A tryptophan was the only aromatic residue in a site otherwise made of aliphatic and charged side chains, most of them in loops. The site belonged to a DUF2480 family protein from unclassified Flavobacteriales, and the design set against it was a two-helix minibinder of 63 residues. No binding was measured: every structure and effect described here was predicted.

Target sequence: MEGEIKNKIADAGLITIDLLDFLSNRKQVGIDLRDWLIDDLIIKEIDFKEKLKKLNVDNFKNCNVFIYCSKDVIIPTWAFLLIQAKINTVASFVFFGNERALNLILFERSVQKIDTSKYFNKRVFIKGCGDKKLPIGAFSIVCQKLMPIVKSLFYGEACSNVPLIKNP

Starting binder sequence: QRSEYYDYILELYRYLRAELQELEREEGYPDSPEDREDRRRRIAELRRDLEILQQVIQEEREQ

This is the structural model for those sequences.
Amino acid sequence: MEGEIKNKIADAGLITIDLLDFLSNRKQVGIDLRDWLIDDLIIKEIDFKEKLKKLNVDNFKNCNVFIYCSKDVIIPTWAFLLIQAKINTVASFVFFGNERALNLILFERSVQKIDTSKYFNKRVFIKGCGDKKLPIGAFSIVCQKLMPIVKSLFYGEACSNVPLIKNP
Amino acid sequence: QRSEYYDYILELYRYLRAELQELEREEGYPDSPEDREDRRRRIAELRRDLEILQQVIQEEREQ
Repeated sequence: MEGEIKNKIADAGLITIDLLDFLSNRKQVGIDLRDWLIDDLIIKEIDFKEKLKKLNVDNFKNCNVFIYCSKDVIIPTWAFLLIQAKINTVASFVFFGNERALNLILFERSVQKIDTSKYFNKRVFIKGCGDKKLPIGAFSIVCQKLMPIVKSLFYGEACSNVPLIKNP
Repeated sequence: QRSEYYDYILELYRYLRAELQELEREEGYPDSPEDREDRRRRIAELRRDLEILQQVIQEEREQ
């Protein structure tokens, strides 16, 4: 009985997408360049390169890495690039920016991998409630991808939702 | 002769000086006591950092 009811819902073309499913489940590791500053202020090339030689790349294996500076100072671009060059082949993804920006770019990349043929001319519900935080703009990214191709789009669940669009 | 390192230090100096000037302009804005204390701490930090950079700039000019 329950299996037959679930099959009838799927046959009616109802699809629910939880935006939390687009979040990366890889370990995320930050490199704070504040720890690389001399006098808590400047990057010096010799000292930077010495610290870079000691960097254990195995700590970044299969991680999403974000490189940032928690002190509001100018960091030379070559400093970011040297770290990128050292860890690029072992890390899953390397990003120059804070963790929020990393989460947003990873989310966008995950959404772009969607096989849109699954949603073509379907009634689709999107939700993202829960304890986990979605990146700001996550719903816009998903809406941009799906609104041109679905039959209907709703925010929420089948039993309680906000209608967004209906295509002819 | 000026190096890329000297240009970087000058850019950082100008960056921090601009932030200091902005914080000093905000003195007239209605703020909580906590916001005023945070601003004072930041201003003190920026002045200290600018003094360090001035010394670095002078040392680079002497090379």

The tryptophan, W78, was not contacted by the starting binder, which lay across two target loops, one carrying L41 to K44 and the other K71 to P76. Binder Y8, L12 and Y15 in the first helix met both loops between them, while D49, I52 and L53 in the second gathered around target L41. Each mutant was made from the running best and compared with it.

The mutant combining L12K, Y15H and L53M was predicted to bind more weakly and was set aside. Binder L12 had rested against target L41, V73 and I74, Y15 against D72 and I74, and L53 against L41. The mutant could not be placed reliably, so its contacts were unknown. A charged lysine among aliphatic side chains was a plausible liability, but the three edits could not be separated.

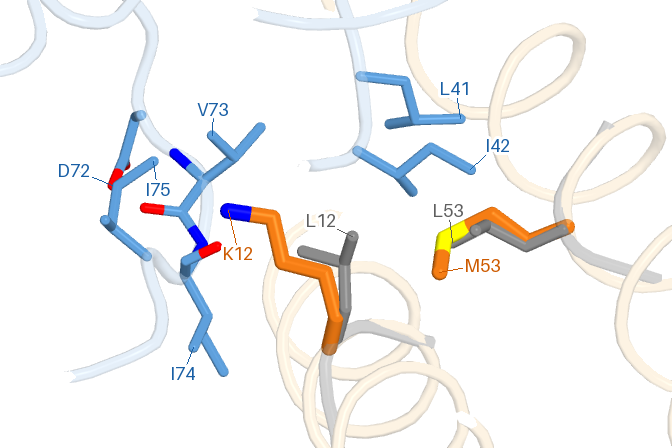
L12K and L53M are overlaid on the earlier pose near target L41, I42, V73 and I74, with old side chains in gray, new ones in orange and target residues in blue. Only one of the repeated predictions is pictured each time, with dashes for its possible hydrogen bonds; the text follows the consensus of the predictions, so the two can differ.

L16F was predicted to be tolerated, with no gain, and was not kept. The leucine had only grazed target L41 and D72, whereas the phenylalanine lay against L41 and V73, and binder Y8 picked up target I42. However, binder L12 lost target L41, and binder E45 lost its salt bridge to target K71. The larger ring seemed to exchange one set of contacts for another.

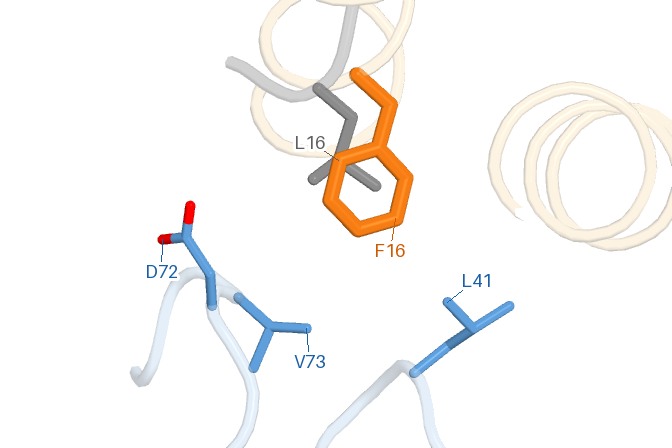
L16F is shown with target L41, D72 and V73.

With D7N, predicted affinity rose, and this mutant became the running best. Neither residue at this first-helix position made a lasting contact with the target, although binder Y8 and L53 both gained contact with target I42. Removing a negative charge may have suited a site with several acidic residues, but any such effect was indirect.

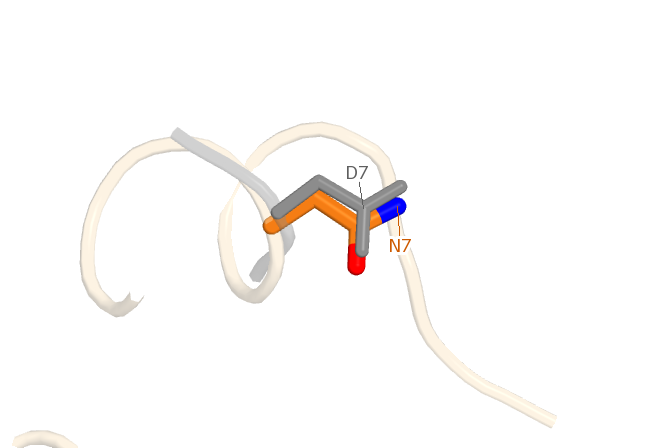
D7N is shown with no target residue near enough to draw.

Y15H, now on its own, was expected to hurt binding and was dropped. Histidine preserved the hydrogen bond to target D72 and the contact with I74, but no longer packed against D72. The larger tyrosine ring thus appeared to supply useful surface as well as a polar group.

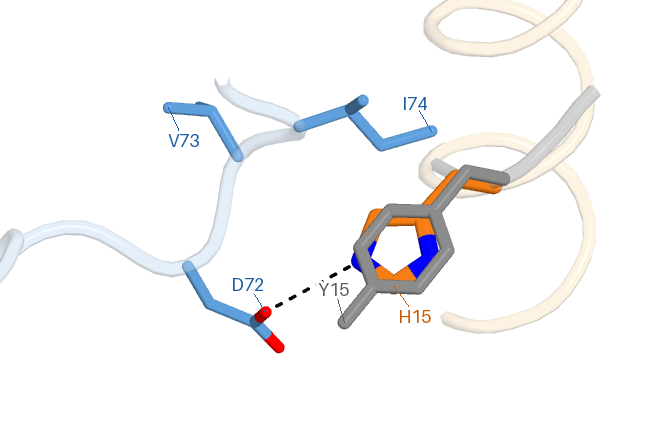
Y15H is shown with target D72, V73 and I74.

Y8N was predicted to impair binding severely. Binder Y8 had bridged the two target loops, lying against I42, I43, I74 and P76 and hydrogen bonding to the backbone of I43 and I74. No dependable pose emerged with asparagine, which was probably too short and polar to fill that space, and the tyrosine stayed.

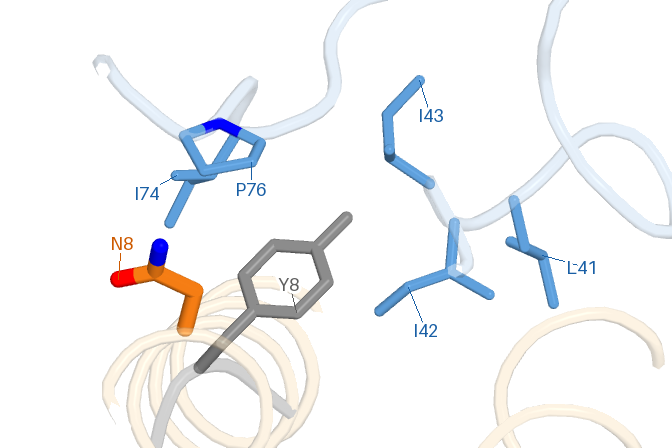
Y8N is shown among target L41, I42, I43, I74 and P76.

Predicted affinity fell sharply with D49Y, which was discarded. In the second helix, binder D49 had touched target L41 while forming a salt bridge with K71. The mutant's placement was uncertain, but a tyrosine would forfeit the charge pairing and might also crowd L41.

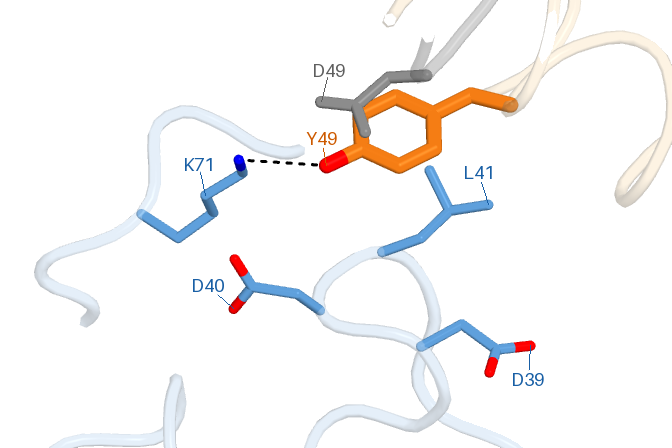
D49Y is shown with target D39, D40, L41 and K71.

The edit Y8F was predicted to be highly damaging, and it too was rejected without yielding a credible pose. Phenylalanine retained the ring that had met target I42, I43, I74 and P76, and lacked only the hydroxyl. Together with Y8N, this suggested that the position needed a ring holding a hydrogen-bonding group within reach of the target backbone. Loops often leave backbone groups unpaired, and covering them without offering a partner is costly.

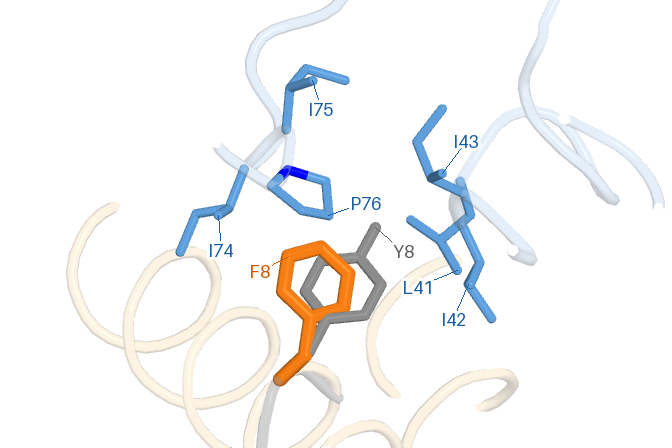
Y8F is overlaid on the earlier pose among target L41, I42, I43, I74, I75 and P76.

E19R was predicted to improve binding and joined D7N in the running best. The glutamate, further along the first helix, had sat close to the like charge of target D72. Arginine only brushed D72 in this model, so relief of repulsion was a likelier explanation than a firm new bond. Binder V56 also came into contact with target I42.

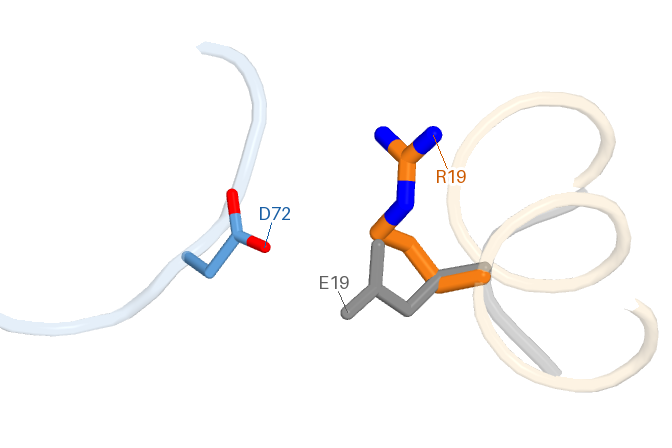
E19R is shown beside target D72.

The mutant carrying E4R, I9L and V56L was predicted to bind more tightly, and all three edits were carried forward. Binder E4 had made no persistent contact, whereas R4 formed a salt bridge with target E45. The other edits lay beside target I42: L56 kept the contact made by valine, L9 touched it more lightly than isoleucine had, and binder L53 lost it. The new charge pair was an attractive explanation, but no mutant tested it alone.

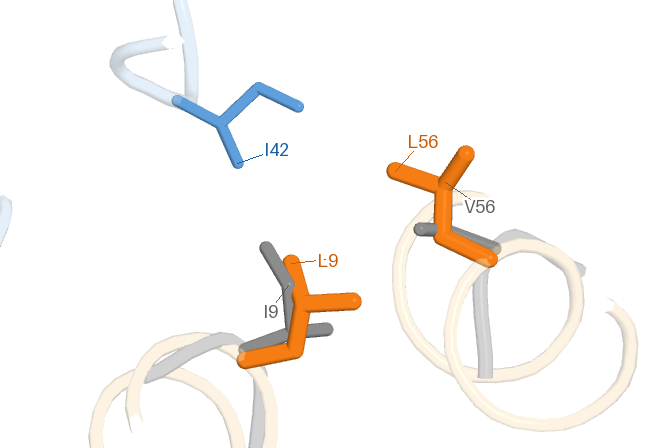
V56L and I9L are shown around target I42.

Together, A18G, P33G and E62A left predicted affinity essentially unchanged and were not adopted. None of these helical positions engaged the target before or after the edits.

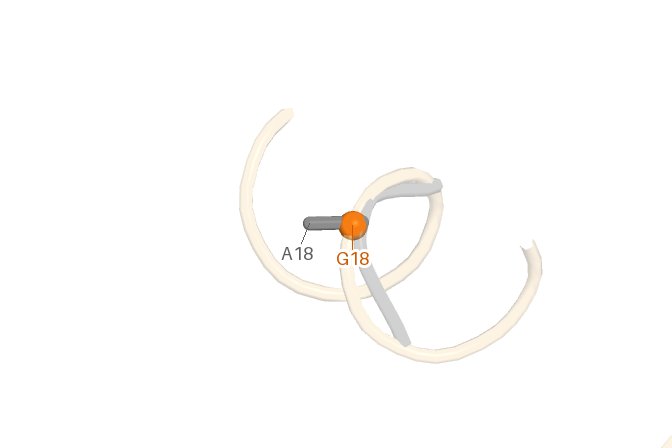
A18G is shown without target residues, none being close enough.

G28R was expected neither to help nor to hurt, and the running best stood. The position lay in the binder's connecting loop, where the added positive charge found no steady partner on the target.

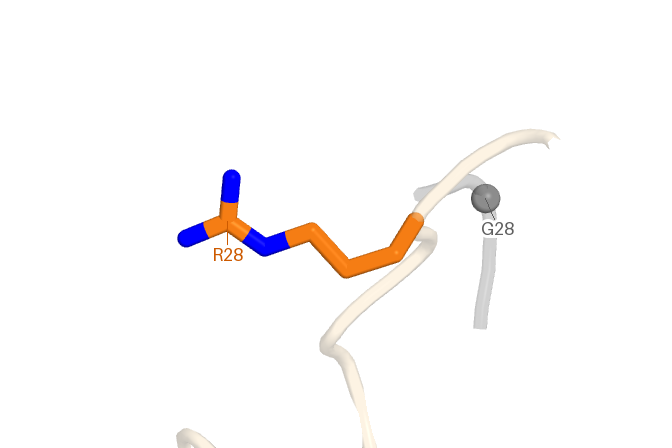
G28R is shown with no target residue in range.

Q1N was likewise predicted to be neutral and was not retained. It shortened a polar side chain at the binder's N-terminus, which had no regular contact with the target in either form.

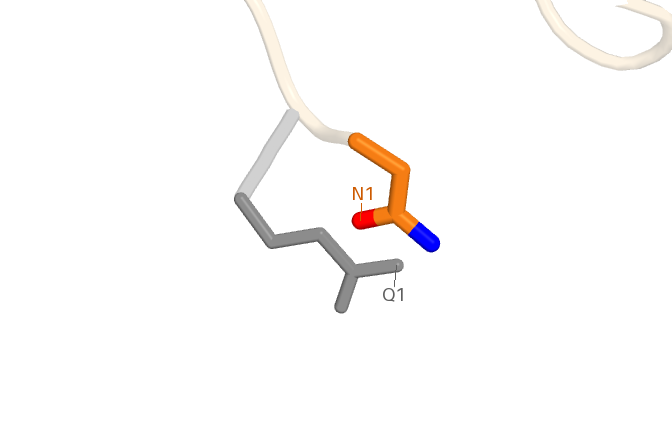
Q1N is shown with the old binder overlaid on the new pose and no target residue nearby.

R2N made no appreciable difference to predicted binding and was passed over. Neither side chain at this position held on to the target. Binder Y5 lost its contact with target K44, apparently at little cost.

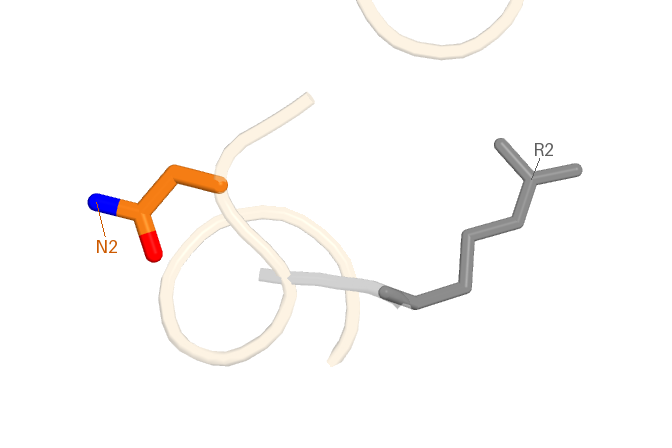
R2N is shown with the old binder overlaid on the new pose and no target residue close enough to draw.

Combining Y5V, L12I and D49M was expected to hurt binding greatly, and none was kept. Binder Y5 had lain against target I42 and K44, and valine reached neither. I12 touched target I42 instead of the L41, V73 and I74 cluster covered by leucine. M49 still met target L41 and K71 but could not form the salt bridge. Each edit gave something up, so the loss could not be assigned to any one of them.

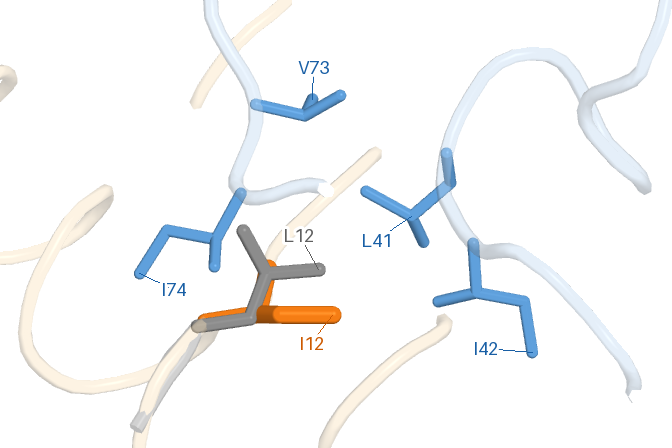
L12I is shown with target L41, I42, V73 and I74.

P33G alone was predicted to be tolerated but brought no advantage, leaving the running best in place. This second-helix position remained out of contact with the target. A salt bridge between binder R19 and target D72, present in the running best by this stage, was absent from the mutant, a distant change that the local contacts did not explain.

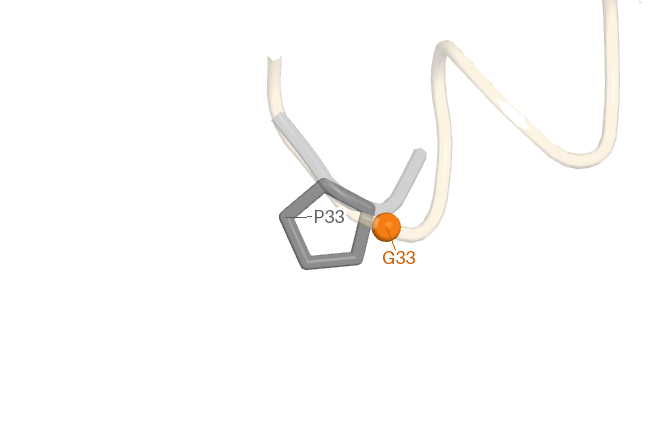
P33G is shown with no target residue within drawing distance.

L9Y was predicted to impair binding strongly and was rejected. Tyrosine packed against target I42, which leucine had only skimmed, and binder Y5 gained a hydrogen bond to the backbone of target E45. Yet Y5 lost target I42, and binder Y8 lost target I43. The bulky ring probably disturbed its neighbours, at a cost that outweighed its own added contact.

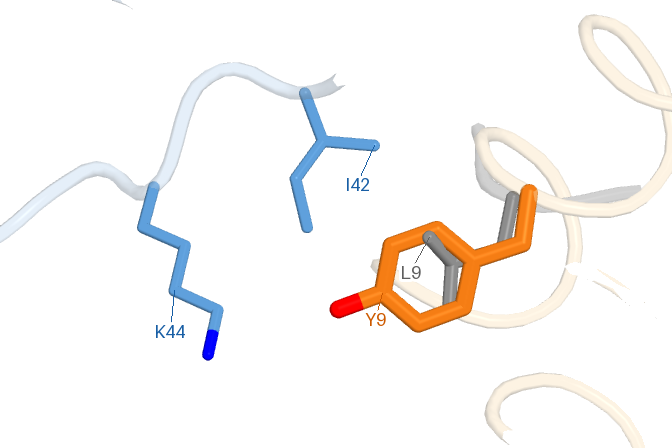
L9Y is shown with target I42 and K44.

The best design overall therefore carried E4R, D7N, I9L, E19R and V56L. It was predicted to bind far more tightly than the starting design, and its interface was modelled with confidence.

Final binder sequence: QRSRYYNYLLELYRYLRARLQELEREEGYPDSPEDREDRRRRIAELRRDLEILQQLIQEEREQ

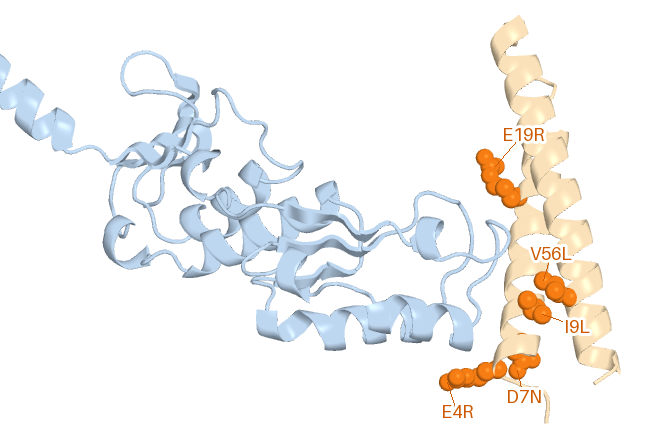
The final complex is shown with the target in pale blue, the binder in pale orange and the side chains that differ from the start as orange spheres.

The predictions favored a binder anchored by tyrosine at position 8, with its ring between the target loops and its hydroxyl at the backbone of I43 and I74. They also preferred tyrosine to histidine at 15, against target D72 and I74. Nonpolar packing came from binder L12 on target L41, V73 and I74, from I52 and L53 on L41, and from Y5 and L56 on I42, although these positions were not tested singly. Around this core, the favored design matched the target's charges, with R19 facing D72, R4 facing E45 and D49 facing K71, and had neutral asparagine at 7. The predictions argued against losing the hydroxyl at 8, leaving an acid at 19, or placing a bulky tyrosine at 9 or 49, while edits at the binder's ends and around its connecting loop offered little.